Antibody variants against urease subunit beta

The antibody covers a surface of Synechococcus urease subunit beta made of two beta strands, nearby loops and the edge of a helix. Small residues and exposed backbone lie among charged side chains, many of them aspartates. All structures and binding outcomes here come from computer prediction, not laboratory measurement.

Target: MAPLIPGELIPEPGELELNAGRPVTTISVANGGDRPVQVGSHFHFAEANAALQFDRDAARGQRLDIPAGTAIRFEPGDHRDVNLIPFAGHRRVIGFNGRINGPIDA

Starting antibody Fv: VH: QVQLVQSGAEVKKPGSSVKVSCKASGYTSDYDIYSWVRQAPGQGLEWIGGIIVVFDKTNYNAKFQGRVTITVDKSTTTAYMELSSLRSEDTAVYFCARYDLARSRNRMEVWGQGTTVTVSS VL: DIQMTQSPSSLSASVGDRVTITCKASQSIEIQLAWYQQKPGKAPKFLIYAASNLASGVPDRFSGSGSGTDFTLTISSLQPEDFATYFCQQRISSPHTFGQGTKLEIK

Numbering runs sequentially along each chain, not by an antibody scheme. Antibody residues are marked heavy-chain or light-chain, and unmarked numbered residues belong to the target. Each variant is made from the best design so far and compared with it.

1. Q: Light-chain Ile31, in CDR-L1, rests against Val82 and Asn83. What does phenylalanine do in its place? A: Predicted binding is greatly improved, and the change is kept. The ring holds both contacts and also reaches Asp81, probably covering this strand more fully.

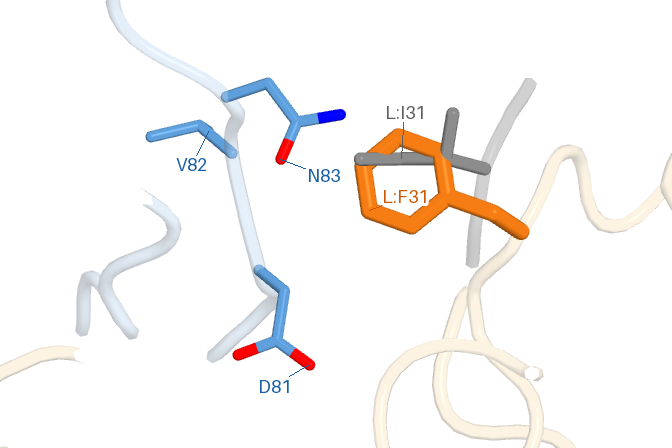
Phenylalanine (orange) in place of light-chain Ile31 (gray), with target Asp81, Val82 and Asn83 (blue). Each close-up shows one of several predicted models, with close polar atoms joined by dashes; a bond that most other predictions lack is treated as absent in the text.

2. Q: What about aspartate in place of heavy-chain Arg103, a CDR-H3 residue with no lasting target contact? A: Predicted binding is essentially unchanged, so arginine stays. The aspartate only grazes Asp55, suggesting that charge matters little here.

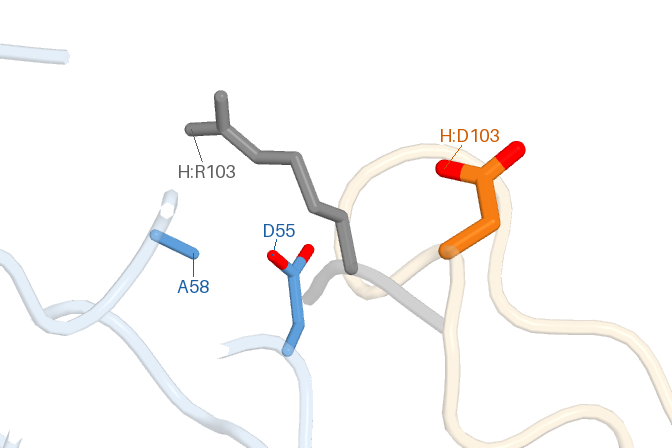
Aspartate in place of heavy-chain Arg103, with Asp55 and Ala58.

3. Q: Light-chain Ser93, in CDR-L3, brushes Asp78. How does tyrosine fare in its place? A: It underperforms in silico. Tyrosine gains no firmer contact, and neighboring light-chain Ser94 loses its backbone hydrogen bond to Asp78, perhaps because the ring shifts the loop.

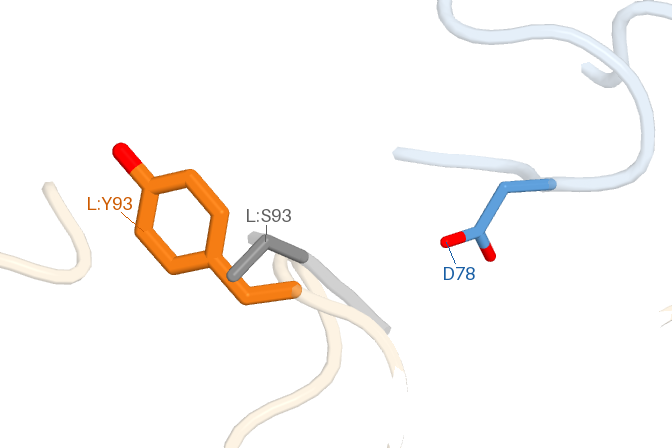
Tyrosine in place of light-chain Ser93, with Asp78.

4. Q: What happens with tryptophan in place of heavy-chain Ile52, which sits in CDR-H2 against Ala30 and Gly77? A: The variant is far less likely to bind, by the model. Tryptophan lies against Gly77, Asp78 and His79, while heavy-chain Lys57 loses its salt bridge to Asp34. The bulk probably displaces the loop.

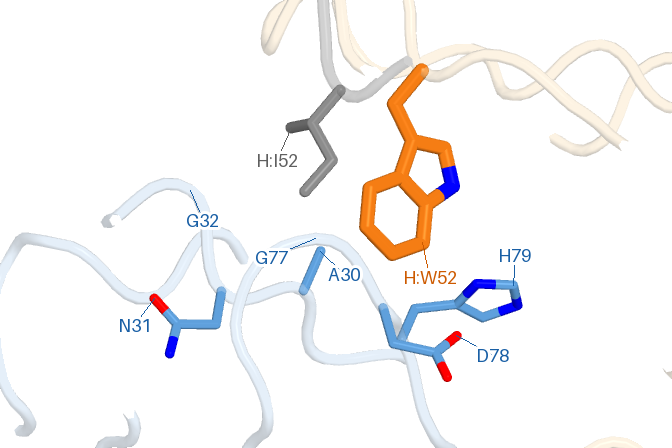
Tryptophan in place of heavy-chain Ile52, with Ala30, Gly77, Asp78 and His79.

5. Q: Light-chain Gln32, in CDR-L1, touches Asp81 and hydrogen-bonds to its backbone. What if glutamate takes its place? A: Predicted binding is reduced. Glutamate keeps that bond and touches Arg80, but its negative charge sits close to Asp81, where repulsion is likely.

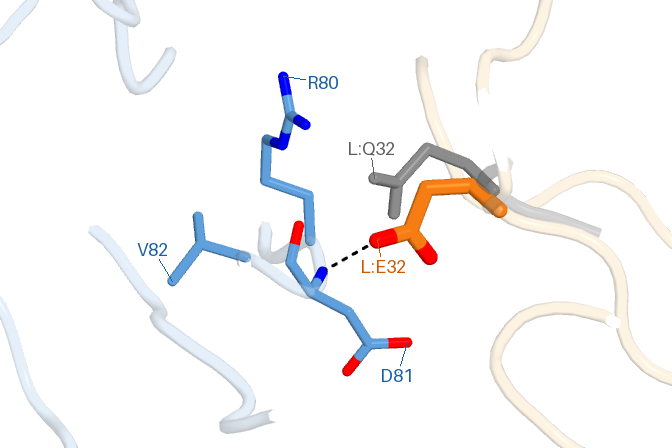
Glutamate in place of light-chain Gln32, with Arg80 and Asp81.

6. Q: How about phenylalanine in place of light-chain Ser94, in CDR-L3, whose backbone and hydroxyl both hydrogen-bond to Asp78? A: The change is computed to be unfavorable. The ring leans on Asp78 without either bond, probably a poor exchange beside a carboxylate.

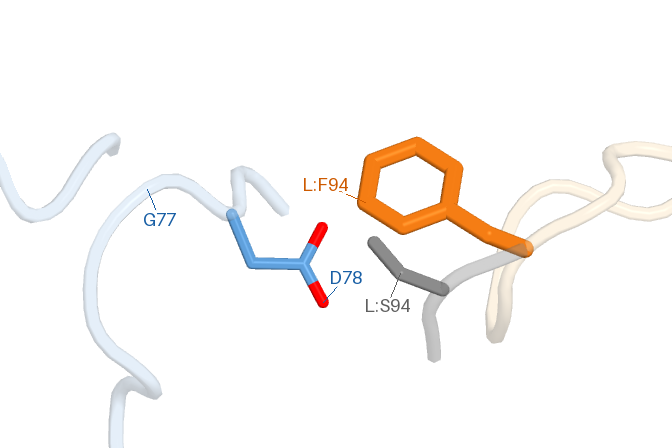
Phenylalanine in place of light-chain Ser94, with Gly77 and Asp78.

7. Q: Heavy-chain Tyr31, in CDR-H1, lies against Gln53. What does phenylalanine do in its place? A: Predicted binding stays about level, and tyrosine remains. The ring contacts Phe54 instead, so the hydroxyl seems dispensable.

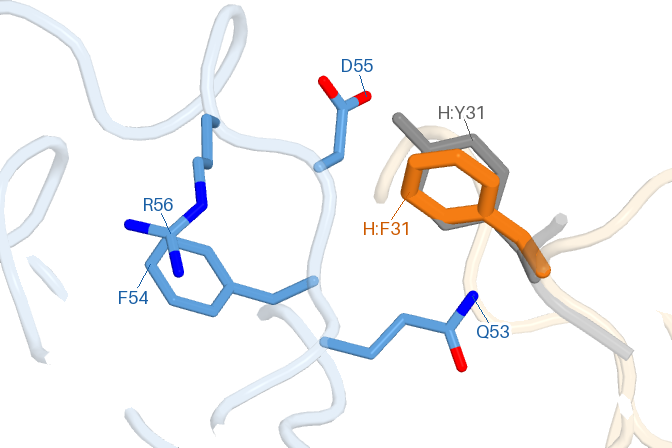
Phenylalanine in place of heavy-chain Tyr31, with Gln53 and Phe54.

8. Q: What about histidine in place of light-chain Gln32, the partner of the Asp81 backbone? A: It is predicted to impair binding. Histidine touches Arg80 and Asp81, but its hydrogen bond goes to Arg80. Glutamine may suit this spot because it reaches the backbone without bringing a negative charge.

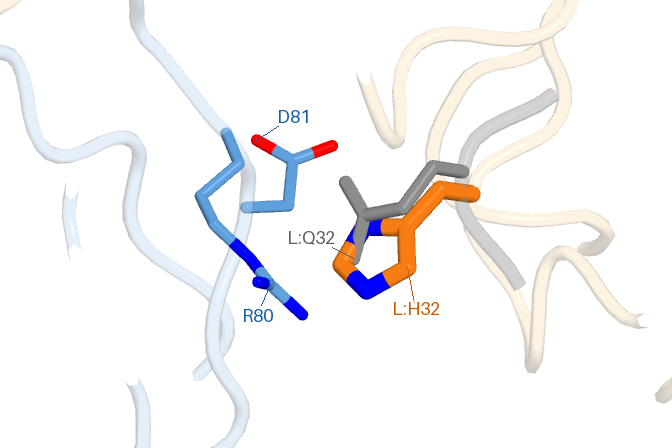
Histidine in place of light-chain Gln32, with Arg80 and Asp81.

9. Q: Heavy-chain Ser104, in CDR-H3, skims Thr26. How does threonine do in its place? A: It performs about equally in silico and is not kept. Threonine settles against Ile27, Asp55 and Ala58, but the added contact brings no evident benefit.

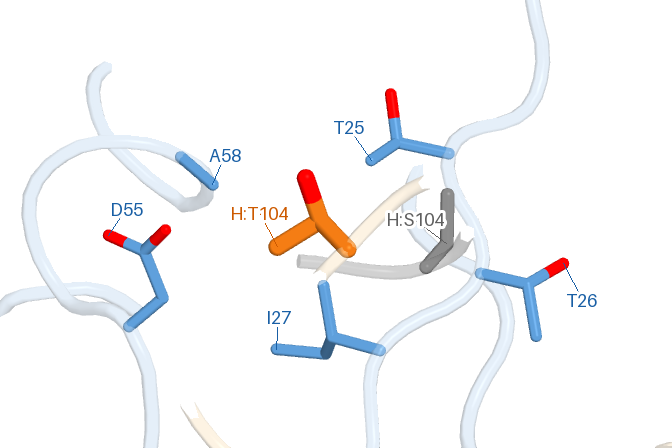
Threonine in place of heavy-chain Ser104, with Thr26, Ile27, Asp55 and Ala58.

10. Q: What follows from glutamine in place of light-chain Phe31, which covers Asp81, Val82 and Asn83? A: The variant is less likely to bind, by the model. Glutamine hydrogen-bonds to Asn83, which apparently cannot make up for the ring's broad contact.

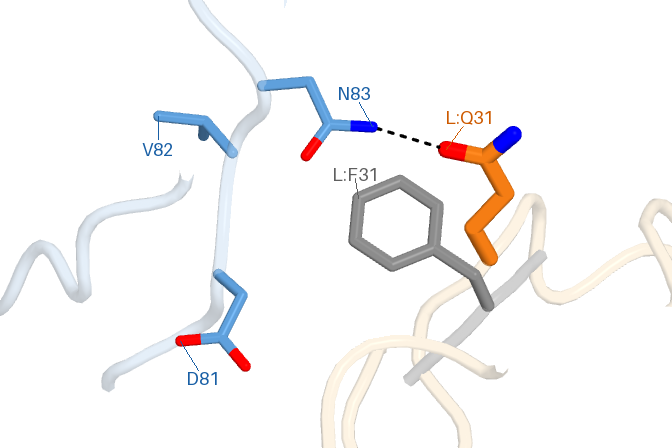
Glutamine in place of light-chain Phe31, with Asp81, Val82 and Asn83.

11. Q: Heavy-chain Phe55, in CDR-H2, presses on Gly32, Ala51 and Gln53. What if leucine takes its place? A: Predicted binding is sharply reduced. Leucine touches Asn31, Gly32 and Gly77, leaving Ala51 and Gln53, and neighboring contacts rearrange. A flat ring probably spans this patch better than a branched side chain.

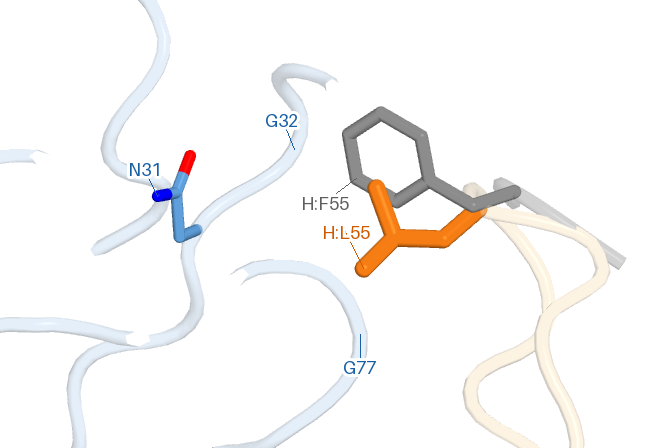
Leucine in place of heavy-chain Phe55, with Asn31, Gly32 and Gly77, and the old binder laid onto the new pose.

12. Q: How does asparagine fare in place of light-chain Phe31, the ring lying along Asp81 to Asn83? A: It underperforms by a wide margin in silico. Asparagine scarcely reaches Asn83. Alongside isoleucine and glutamine, this suggests that the position rewards a large, flat contact surface.

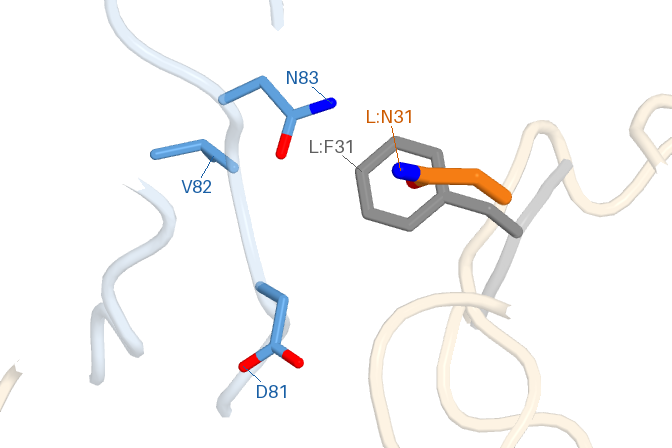
Asparagine in place of light-chain Phe31, with Asp81, Val82 and Asn83.

13. Q: What about glutamine in place of heavy-chain Ser104, with its faint contact to Thr26? A: Predicted binding is effectively unchanged, so serine stays. Glutamine hydrogen-bonds to Asp55 and touches Ala58. As with threonine, extra contact here seems to count for little.

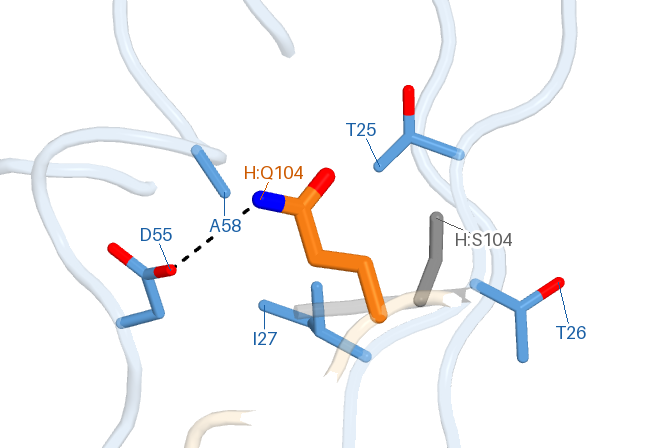
Glutamine in place of heavy-chain Ser104, with Thr26, Asp55 and Ala58.

14. Q: Light-chain His96, in CDR-L3, hydrogen-bonds to Asp78. What does arginine do in its place? A: The change is predicted to impair binding. Arginine forms a salt bridge with Asp78 and hydrogen bonds to the backbone and side chain of His79, so the contacts do not explain the result. Burying a long, charged side chain may carry a cost.

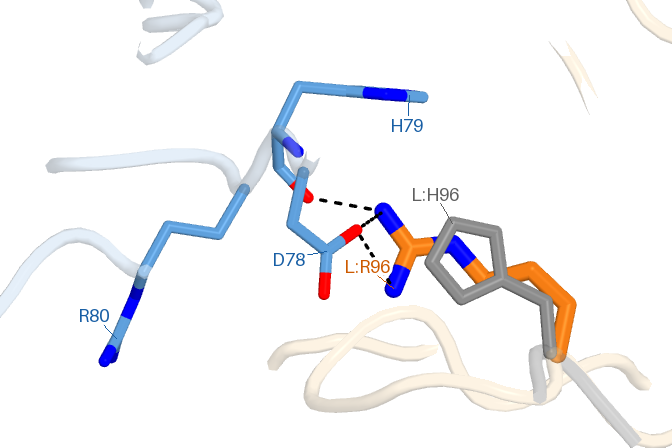
Arginine in place of light-chain His96, with Asp78 and His79.

15. Q: Heavy-chain Lys57, in CDR-H2, runs along Gly32, Pro76 and Gly77 and forms a salt bridge with Asp34. What if asparagine takes its place? A: This is computed to be strongly unfavorable. Asparagine hydrogen-bonds to the backbone of Gly32 and Gly33, but the site probably needs lysine's reach and positive charge.

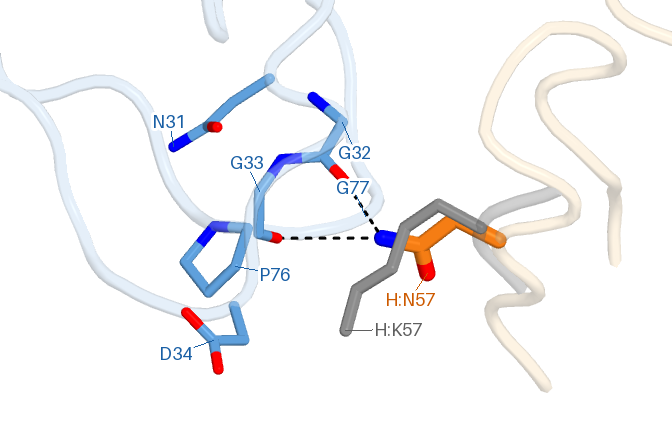
Asparagine in place of heavy-chain Lys57, with Gly32, Gly33, Asp34, Pro76 and Gly77.

16. Q: How about glycine in place of heavy-chain Val54, a CDR-H2 residue that grazes Gln53? A: The variant outperforms in silico and becomes the best design so far. The contacts stay the same and offer no explanation. Glycine might let the loop turn with less strain.

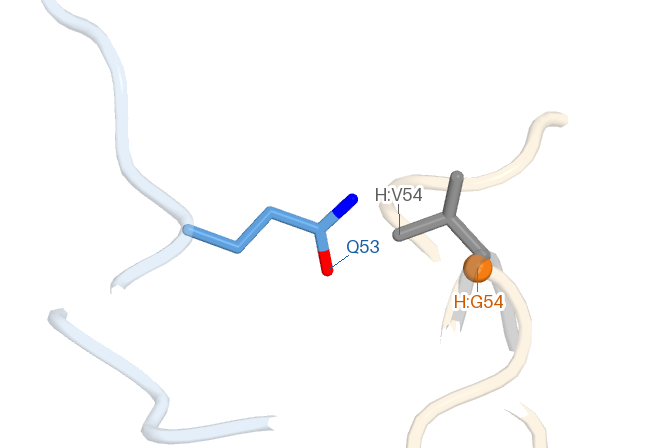
Glycine in place of heavy-chain Val54, with Gln53.

17. Q: With that glycine present, what does tyrosine do in place of light-chain Ser93, which still brushes Asp78? A: Predicted binding is about the same, and serine stays. Tyrosine makes no stable contact, and light-chain Ser94 loses its hydrogen bonds to Asp78. Heavy-chain Asn59 now bonds to that aspartate, which may compensate this time.

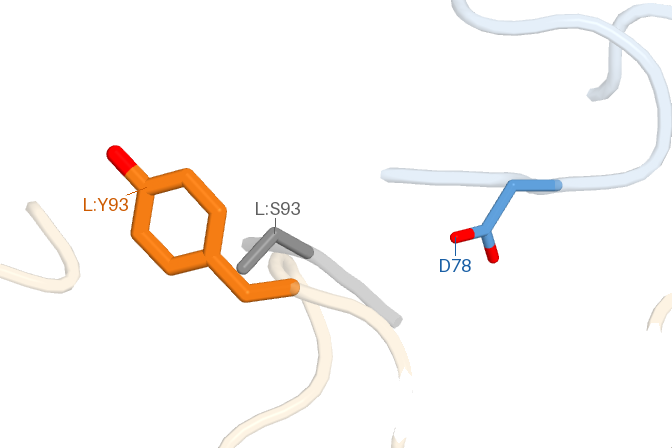
Tyrosine in place of light-chain Ser93, with Asp78.

18. Q: Heavy-chain Asp30, in CDR-H1, hydrogen-bonds through its backbone to Gln53. How does arginine fare in its place? A: Predicted binding is slightly reduced. The backbone bond survives. The small cost may arise in CDR-H3, where heavy-chain Leu101 leaves Gln53 and heavy-chain Ser104 loses a hydrogen bond to Asp55.

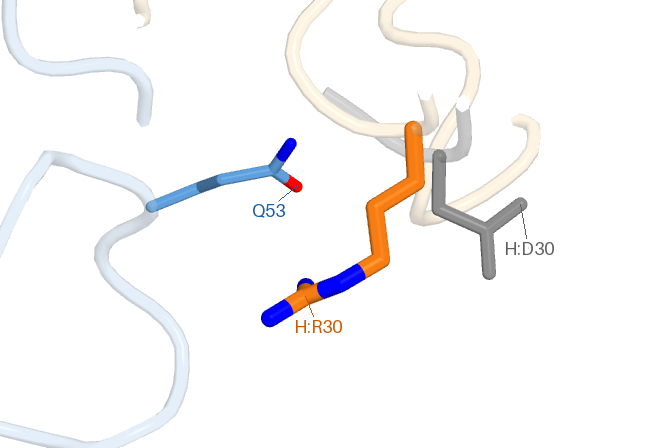
Arginine in place of heavy-chain Asp30, with Gln53.

19. Q: What about lysine in place of heavy-chain Ala102, a CDR-H3 residue just touching Asp55? A: It is predicted to improve binding slightly and is kept. Lysine only skims Asp55 and Asp57, without a salt bridge, so loose attraction to this acidic patch is a plausible reason.

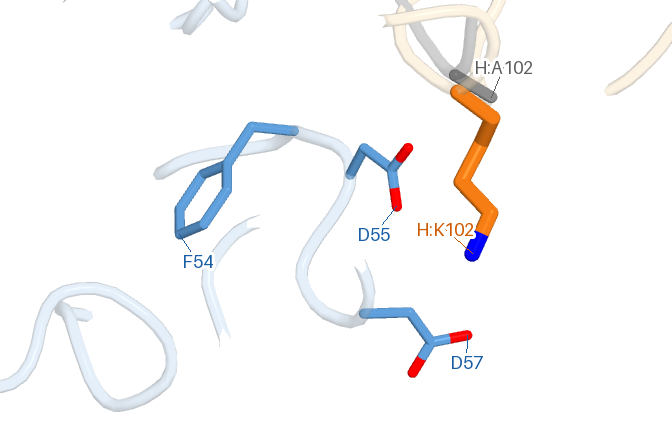
Lysine in place of heavy-chain Ala102, with Asp55 and Asp57.

The best design overall has phenylalanine in place of light-chain Ile31, glycine in place of heavy-chain Val54 and lysine in place of heavy-chain Ala102. It far outperforms the starting antibody in silico, and its interface is predicted with confidence.

Final design: VH: QVQLVQSGAEVKKPGSSVKVSCKASGYTSDYDIYSWVRQAPGQGLEWIGGIIVGFDKTNYNAKFQGRVTITVDKSTTTAYMELSSLRSEDTAVYFCARYDLKRSRNRMEVWGQGTTVTVSS VL: DIQMTQSPSSLSASVGDRVTITCKASQSIEFQLAWYQQKPGKAPKFLIYAASNLASGVPDRFSGSGSGTDFTLTISSLQPEDFATYFCQQRISSPHTFGQGTKLEIK

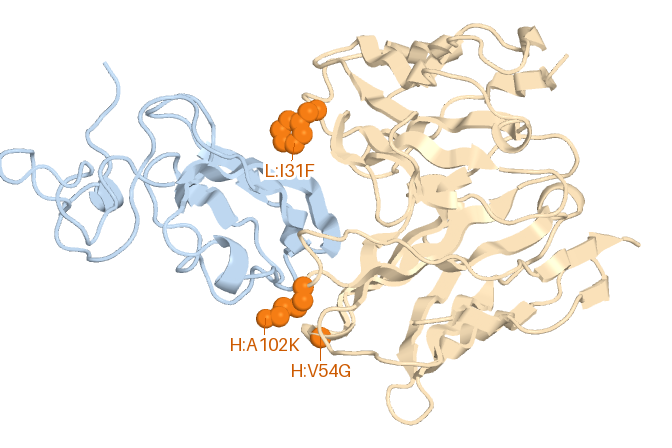
The final complex, with the target pale blue, the antibody pale orange and the changed side chains as orange spheres.

On this target, the predictions favor aromatic rings at two places: light-chain Phe31 along Asp81 to Asn83, and heavy-chain Phe55 over Gly32, Ala51 and Gln53. Around the second ring, they favor compact, nonpolar heavy-chain Ile52, flexible heavy-chain Gly54, and long, positive heavy-chain Lys57 reaching Asp34. They also prefer modest polar side chains as hydrogen-bond partners: light-chain Gln32 for the Asp81 backbone, and light-chain Ser94 and light-chain His96 for Asp78. Lysine at heavy-chain position 102 adds a little, while heavy-chain positions 31, 103 and 104 tolerate the changes tried.

The predictions argue against shrinking either ring or heavy-chain Lys57, placing a negative charge beside Asp81, and adding bulk at heavy-chain position 52 or around Asp78. Additional contacts alone, even a salt bridge, do not guarantee better predicted binding.